Target, a DRTGG domain-containing protein from Erysipelotrichales: MKMKEILDIVSGKEIYVNDPHVYDIDFENAFGTDLMSDALCHLRDADERELLITGLANMQIFHTANTLDLAAILIVRGKTIDEHMIQGAKMSDMSVFVTDYTMYETCGRLYEKGLGK

Starting design, a 64-residue minibinder: SSARAHRARQKELLLELIRELGALDLTTDFKDEGLAMFYDQGIDDLAGVYRLVDEVAAIVAARN

Here is the predicted structure of the unmutated complex.
Amino acid sequence: MKMKEILDIVSGKEIYVNDPHVYDIDFENAFGTDLMSDALCHLRDADERELLITGLANMQIFHTANTLDLAAILIVRGKTIDEHMIQGAKMSDMSVFVTDYTMYETCGRLYEKGLGK
Amino acid sequence: SSARAHRARQKELLLELIRELGALDLTTDFKDEGLAMFYDQGIDDLAGVYRLVDEVAAIVAARN
Repeated sequence: MKMKEILDIVSGKEIYVNDPHVYDIDFENAFGTDLMSDALCHLRDADERELLITGLANMQIFHTANTLDLAAILIVRGKTIDEHMIQGAKMSDMSVFVTDYTMYETCGRLYEKGLGK
Repeated sequence: SSARAHRARQKELLLELIRELGALDLTTDFKDEGLAMFYDQGIDDLAGVYRLVDEVAAIVAARN
């Protein structure tokens, strides 16, 4: 599933793109969590084809996603992403997208459309 | 690349930190607090991980 399709499904918006290659990735799975310790455990063998979905809007999400070799984060619940967060995304080589949908709606819509099946 | 090797080593240190904090019977929120401390302190070896575990344990003990 390409990022353009993901954003169409969840009415998402681009906040910051680190590498335009993110739009060429075939995402194969997603993982929704507000706990970065769970992300590390569950995604230890992941790569750029895994989408991290979170309701967190703090610097820890960028450190964690970079450690896991992810390429993109989708932030739920219409969180405001400020300049400090954008700098964190830059420093962590991470692209950031947002949706107004909740975690449940976001994950549910993407799963129904075949992401992670 | 050396950056990829660094991230792989960092990941193994973080997984060990999570395991050790789990042995302290902490809530998941304290595990994520430990991760924040790991990054902020620039932990880069197992000795650093174990010092951080002791620091988290002391913080929890002080709150009780």

The site on the target comprises the helical residues Met36, Ser37, Leu40, Cys41, Gln60, His63, Thr64, Asn66, Thr67 and Leu68, and the loop residues Asp34, Leu35, Arg44 and Asp69. The binder meets it with helices 1 and 2. All structures and effects on binding are computational predictions, and none is measured. Each mutant is made from and compared with the parent, meaning the best design up to that point.

The predicted affinity class for leucine 35 to serine is severely compromised. In the parent, this helix 2 leucine rests against target Met36, Ser37 and Leu40, whereas the mutant cannot be placed reliably. A small, polar serine probably leaves that largely hydrophobic patch uncovered.

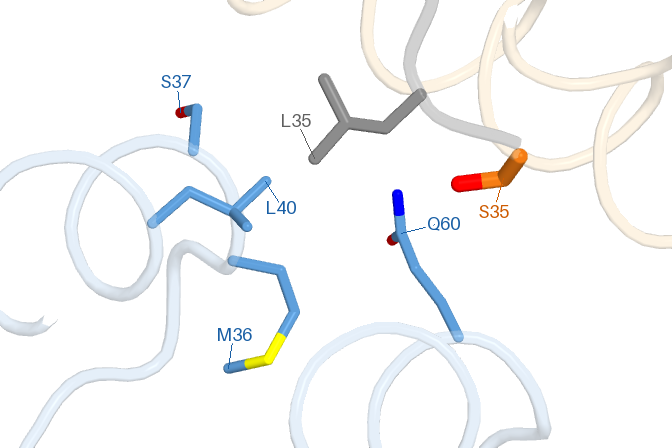
Binder leucine 35 to serine, overlaid on the parent's pose, with the old side chain in gray, the new one in orange, and target Met36, Ser37, Leu40 and Gln60 in blue. Dashes in these pictures mark polar contacts in a single prediction; the text counts only contacts that most of the models share.

In terms of predicted binding, isoleucine 18 to leucine is a large step backward from the parent. Binder Ile18, in helix 1, lies against target Ser37, Leu40 and Cys41, and with leucine no dependable complex emerges. The two side chains match in size but branch differently, so shape appears to matter here.

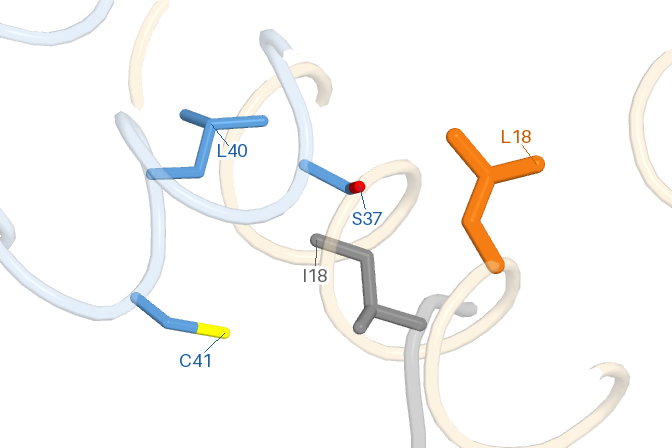
Binder isoleucine 18 to leucine, overlaid on the parent's pose, with target Ser37, Leu40 and Cys41.

For glutamine 10 to lysine with tyrosine 39 to phenylalanine, computed affinity shows a steep decline from the parent. Binder Gln10, in helix 1, only grazes target Thr67, while Tyr39, in helix 2, leans on target His63 and hydrogen-bonds to Thr67. The mutant gains a positive charge, loses a hydroxyl and has an uncertain placement. This pair alone cannot separate the two effects.

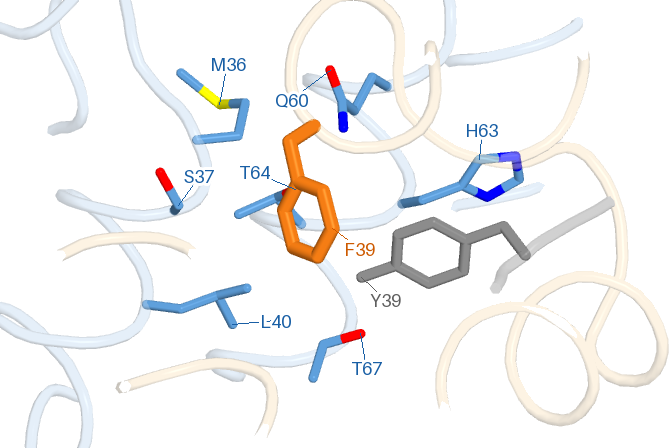
Binder tyrosine 39 to phenylalanine, overlaid on the parent's pose, with target residues including Gln60, His63, Thr64 and Thr67.

Lysine 11 to histidine and tyrosine 39 to leucine, when placed in the parent, shift modelled binding very unfavorably. Binder Lys11 reaches from helix 1 to target Arg44 and Thr67 and hydrogen-bonds to the Arg44 backbone. Histidine may be too short to do the same, and leucine lacks the tyrosine's ring and hydroxyl. The mutant has no clear binding mode, and either edit could be responsible.

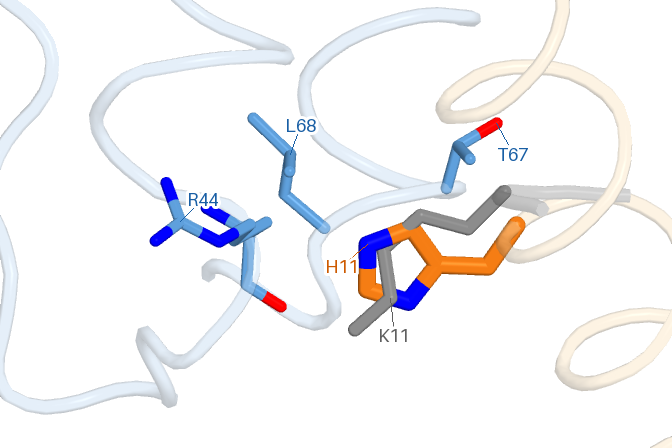
Binder lysine 11 to histidine, with target Arg44, Thr67 and Leu68.

The expected affinity class for leucine 15 to phenylalanine is compromised. Binder Leu15, in helix 1, fits against target Leu40, Cys41 and Arg44. A rigid, bulkier ring may crowd this spot, although the mutant's position is too uncertain to show a clash.

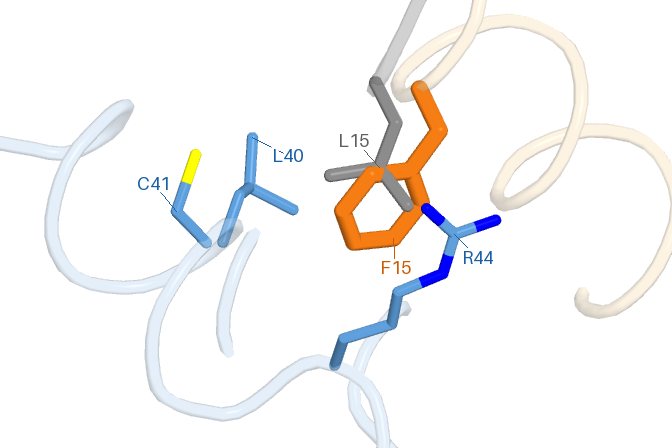
Binder leucine 15 to phenylalanine, with target Leu40, Cys41 and Arg44.

In terms of computed binding, isoleucine 18 to methionine with aspartate 32 to histidine is a major step backward. Binder Asp32, in helix 2, contacts target Leu35 and Met36 and hydrogen-bonds to the Met36 and Ser37 backbone and the Ser37 side chain, while its own backbone bonds to target Gln60. Histidine is unlikely to reproduce the carboxylate's bonds, and methionine reshapes an already sensitive position. No trustworthy complex results, and neither edit is isolated.

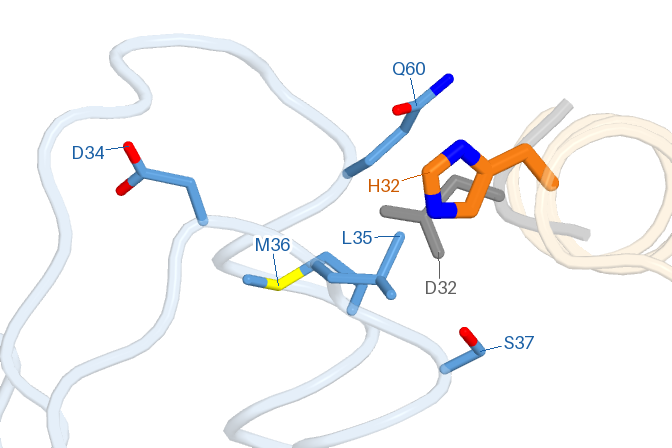
Binder aspartate 32 to histidine, with target Asp34, Leu35, Met36, Ser37 and Gln60.

For aspartate 32 to serine, predicted affinity declines from the parent, and the docking is again unresolved. Serine can form hydrogen bonds, but its short, neutral side chain probably cannot engage target Met36 and Ser37 together as a carboxylate does.

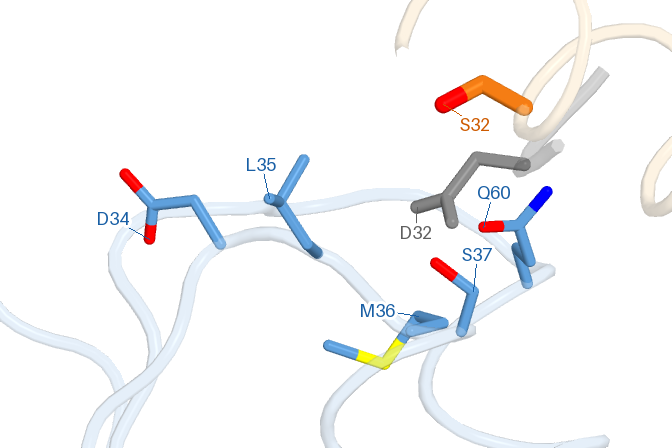
Binder aspartate 32 to serine, with target Asp34, Leu35, Met36, Ser37 and Gln60.

Tyrosine 39 to threonine, when placed in the parent, shifts predicted binding unfavorably. Threonine retains a hydroxyl but holds it close to helix 2, presumably out of reach of target His63 and Thr67. The mutant gives no reliable geometry against which to check this.

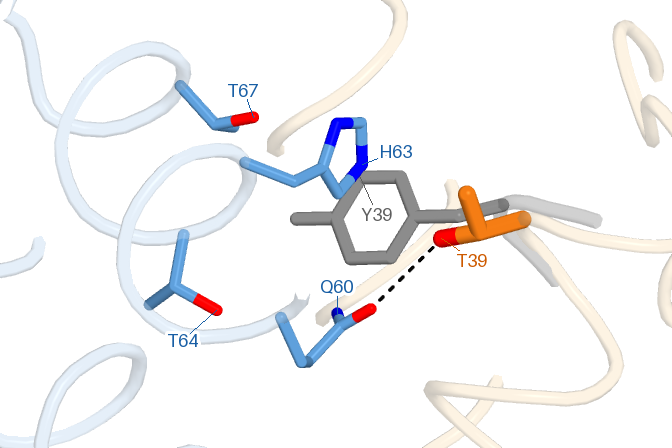
Binder tyrosine 39 to threonine, with target Gln60, His63, Thr64 and Thr67.

The modelled affinity class for tyrosine 39 to phenylalanine alone is severely compromised. The ring that meets target His63 remains, but the hydroxyl that bonds to Thr67 is gone, and the binder finds no settled position. This parent seems to depend on that hydroxyl, and its loss could account for the earlier pair without any contribution from binder Lys10.

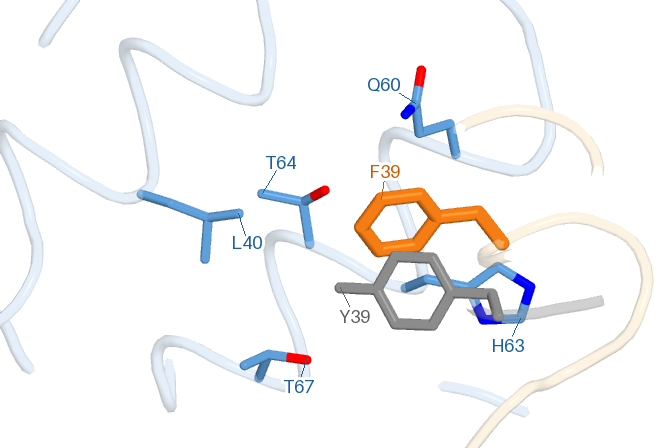
Binder tyrosine 39 to phenylalanine, overlaid on the parent's pose, with target Leu40, Gln60, His63, Thr64 and Thr67.

In terms of predicted binding, threonine 28 to aspartate with phenylalanine 30 to glutamate is a large improvement, and this mutant becomes the parent. Both positions lie in helix 2. Residue 28 touches target Leu35 before and after, and residue 30 has no persistent target contact in either form. Elsewhere, binder Arg7 gains contact with target Thr67, and binder Tyr39 reaches target Gln60 and bonds to the Thr64 backbone. Binder Leu15 and Leu35 lose target Cys41 and Leu40, respectively, and binder Asp32 loses its backbone bond to Gln60. The acidic residues may alter how helix 2 sits, but the contacts do not clearly explain the gain, and neither edit can be credited alone.

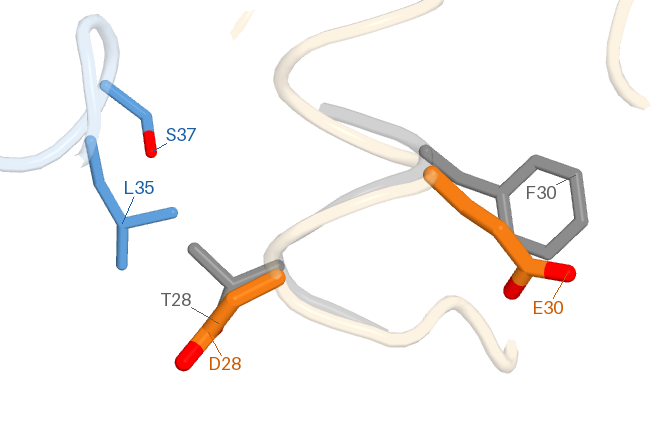
Binder threonine 28 to aspartate and phenylalanine 30 to glutamate, with target Leu35 and Ser37.

For tyrosine 39 to histidine, computed affinity falls far below the parent's. Histidine still lies against target Gln60 and His63 and adds a hydrogen bond to His63, but it loses the tyrosine's bonds to the backbone and side chain of target Thr64. Binder Arg7 also leaves target Thr67. New contacts from binder Leu35 to target Leu40 and from binder Asp40 to target Gln60 do not compensate, suggesting that the smaller, more polar ring fits poorly.

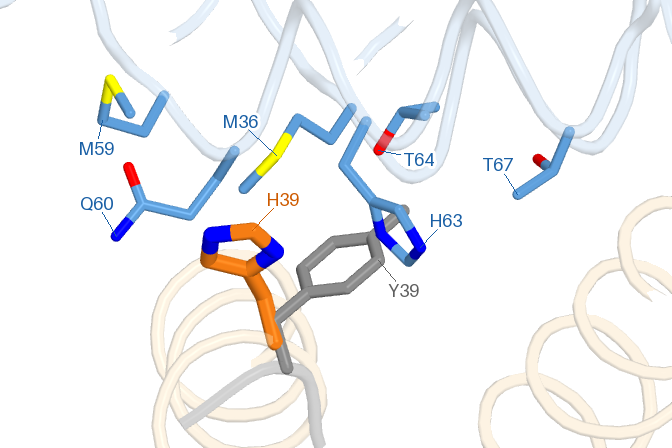
Binder tyrosine 39 to histidine, with target residues including Gln60, His63, Thr64 and Thr67.

Leucine 35 to isoleucine, when placed in the parent, shifts expected binding favorably and is carried forward. Both side chains contact target Met36 and Ser37, so the partners alone do not explain the gain. Isoleucine keeps the hydrophobic bulk that serine lacks, and its branching may suit the surface more closely.

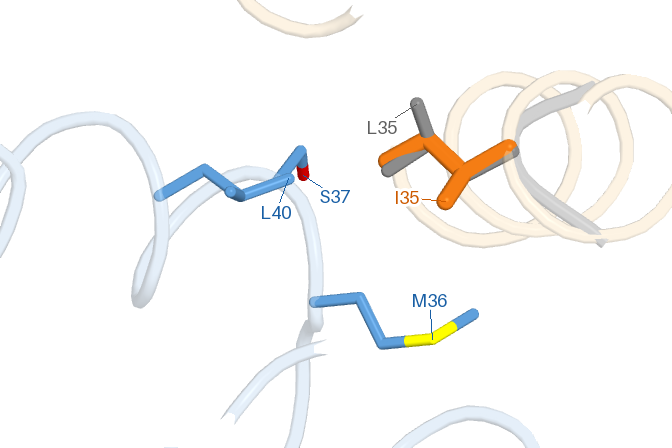
Binder leucine 35 to isoleucine, with target Met36, Ser37 and Leu40.

The predicted affinity class for arginine 4 to alanine with aspartate 32 to glutamine is compromised. In helix 1, alanine removes a marginal contact with target Asp69. Binder Gln32 stays against target Leu35 and Met36 and bonds to the Asp34 and Met36 backbone, but the bonds to target Ser37 disappear, as does the contact of binder Arg7 with target Thr67. Losing Ser37 is a plausible cause, though the edits are not separated.

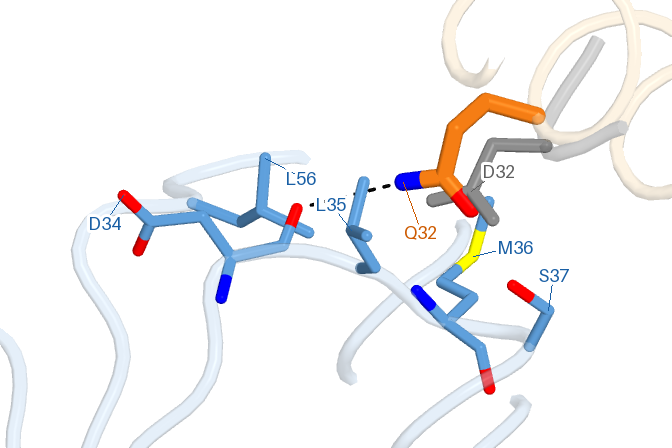
Binder aspartate 32 to glutamine, with target Asp34, Leu35, Met36, Ser37 and Leu56.

In terms of modelled binding, arginine 7 to histidine with glutamate 12 to tryptophan is a large step backward. Binder Arg7, in helix 1, runs along target Asn66 and Thr67 and forms a salt bridge with Asp69. Histidine hydrogen-bonds to these residues but, being mostly neutral, gives up the charge pair. Binder Glu12 brushes target Arg44, while tryptophan finds no lasting partner. Binder Leu14 and Ala36 gain target Thr67 and Gln60, respectively, and Ile18 loses target Cys41. The missing salt bridge may explain the drop, although tryptophan could contribute.

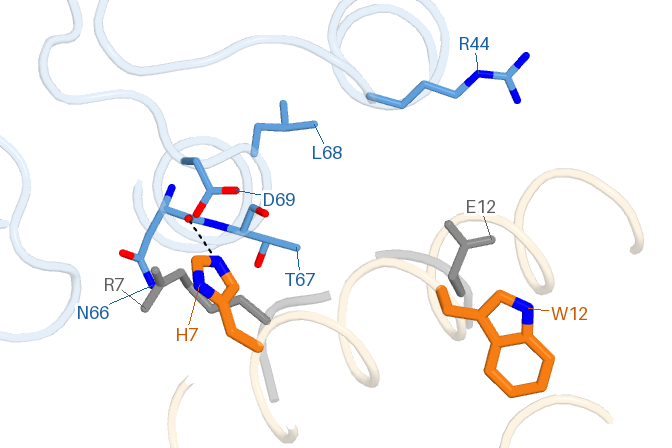
Binder arginine 7 to histidine and glutamate 12 to tryptophan, with target Arg44, Asn66, Thr67, Leu68 and Asp69.

For aspartate 25 to glycine, predicted affinity improves over the parent, and the edit is kept. Neither residue at this loop position makes consistent contact with the target. However, binder Ile35 now reaches target Leu40, and Ala36 meets target Gln60. Binder Tyr39 gains a bond to the target His63 backbone while giving up Gln60 and the bond to the Thr64 side chain. Glycine permits backbone angles that other residues disfavor, so the loop may let helix 2 settle more comfortably.

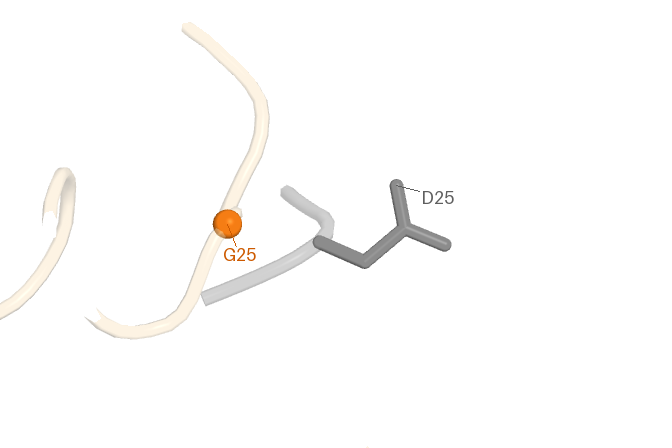
Binder aspartate 25 to glycine, with no target residue near enough to be drawn.

Arginine 7 to tyrosine, when placed in the parent, shifts computed binding sharply for the worse. Tyrosine hydrogen-bonds to target Asn66 but loses the packing along Asn66 and Thr67 and the salt bridge to Asp69. Binder Gln10 and Lys11 pick up target Thr67, while Tyr39 replaces Ala36 against target Gln60 and loses some contact with His63 and Thr64. As with histidine, the result suggests a need for a long, positive side chain here.

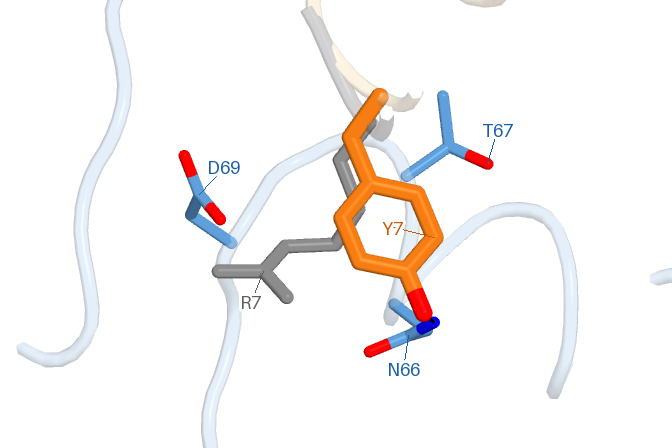
Binder arginine 7 to tyrosine, with target Asn66, Thr67 and Asp69.

The predicted affinity class for aspartate 28 to serine with tyrosine 39 to phenylalanine is essentially unaltered, and the parent is retained. Serine still touches target Leu35. Phenylalanine stays against target His63 and Thr64 but loses the hydrogen bonds to their backbone and to Thr67, which binder Gln10 and Lys11 now engage. Since the same edit at position 39 is very costly in the starting design, this parent may rely less on the hydroxyl, although an offsetting effect of serine cannot be excluded.

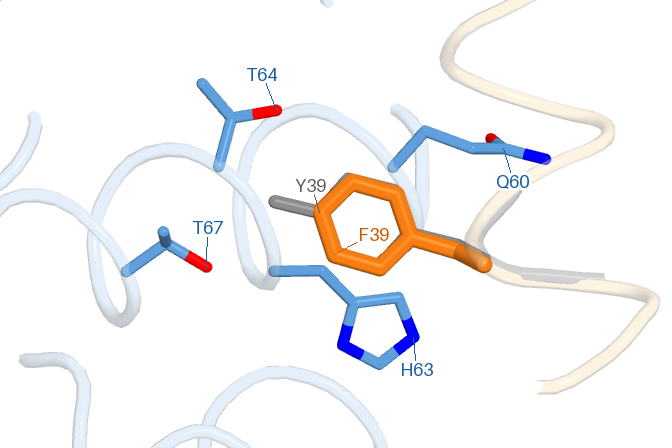
Binder tyrosine 39 to phenylalanine, with target Gln60, His63, Thr64 and Thr67.

The best design overall carries aspartate 25 to glycine, threonine 28 to aspartate, phenylalanine 30 to glutamate and leucine 35 to isoleucine. Its interface is modelled with confidence, and its predicted binding ranks far above that of the starting design.

Final sequence: SSARAHRARQKELLLELIRELGALGLTDDEKDEGIAMFYDQGIDDLAGVYRLVDEVAAIVAARN

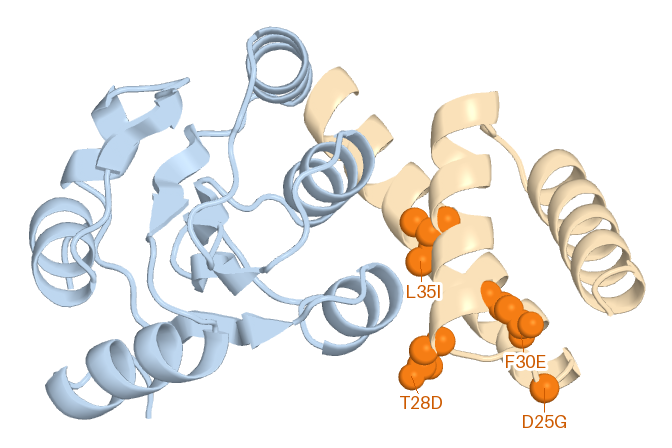
The final complex, with the target in pale blue, the binder in pale orange, and side chains that differ from the start as orange spheres.

Against this target, the predictions favor an aliphatic center in which binder Leu14, Leu15, Ile18 and Ile35 cover target Met36, Ser37, Leu40 and Cys41. Isoleucine is preferred to leucine at positions 18 and 35. Around that center, they favor binder Arg7 paired with target Asp69, binder Asp32 bonded to target Met36 and Ser37, and, less certainly, binder Lys11 at the target Arg44 backbone. Binder position 39 suits a large aromatic ring against target His63 and Thr64, with tyrosine the safer choice because phenylalanine is tolerated in only one background. Glycine at loop position 25 and the combination of Asp28 and Glu30 are also favored, possibly through indirect effects. The predictions disfavor tyrosine at binder position 7, phenylalanine at 15, serine at 32 or 35, and threonine or histidine at 39, as well as the paired edits that remove Arg7, Lys11 or Asp32.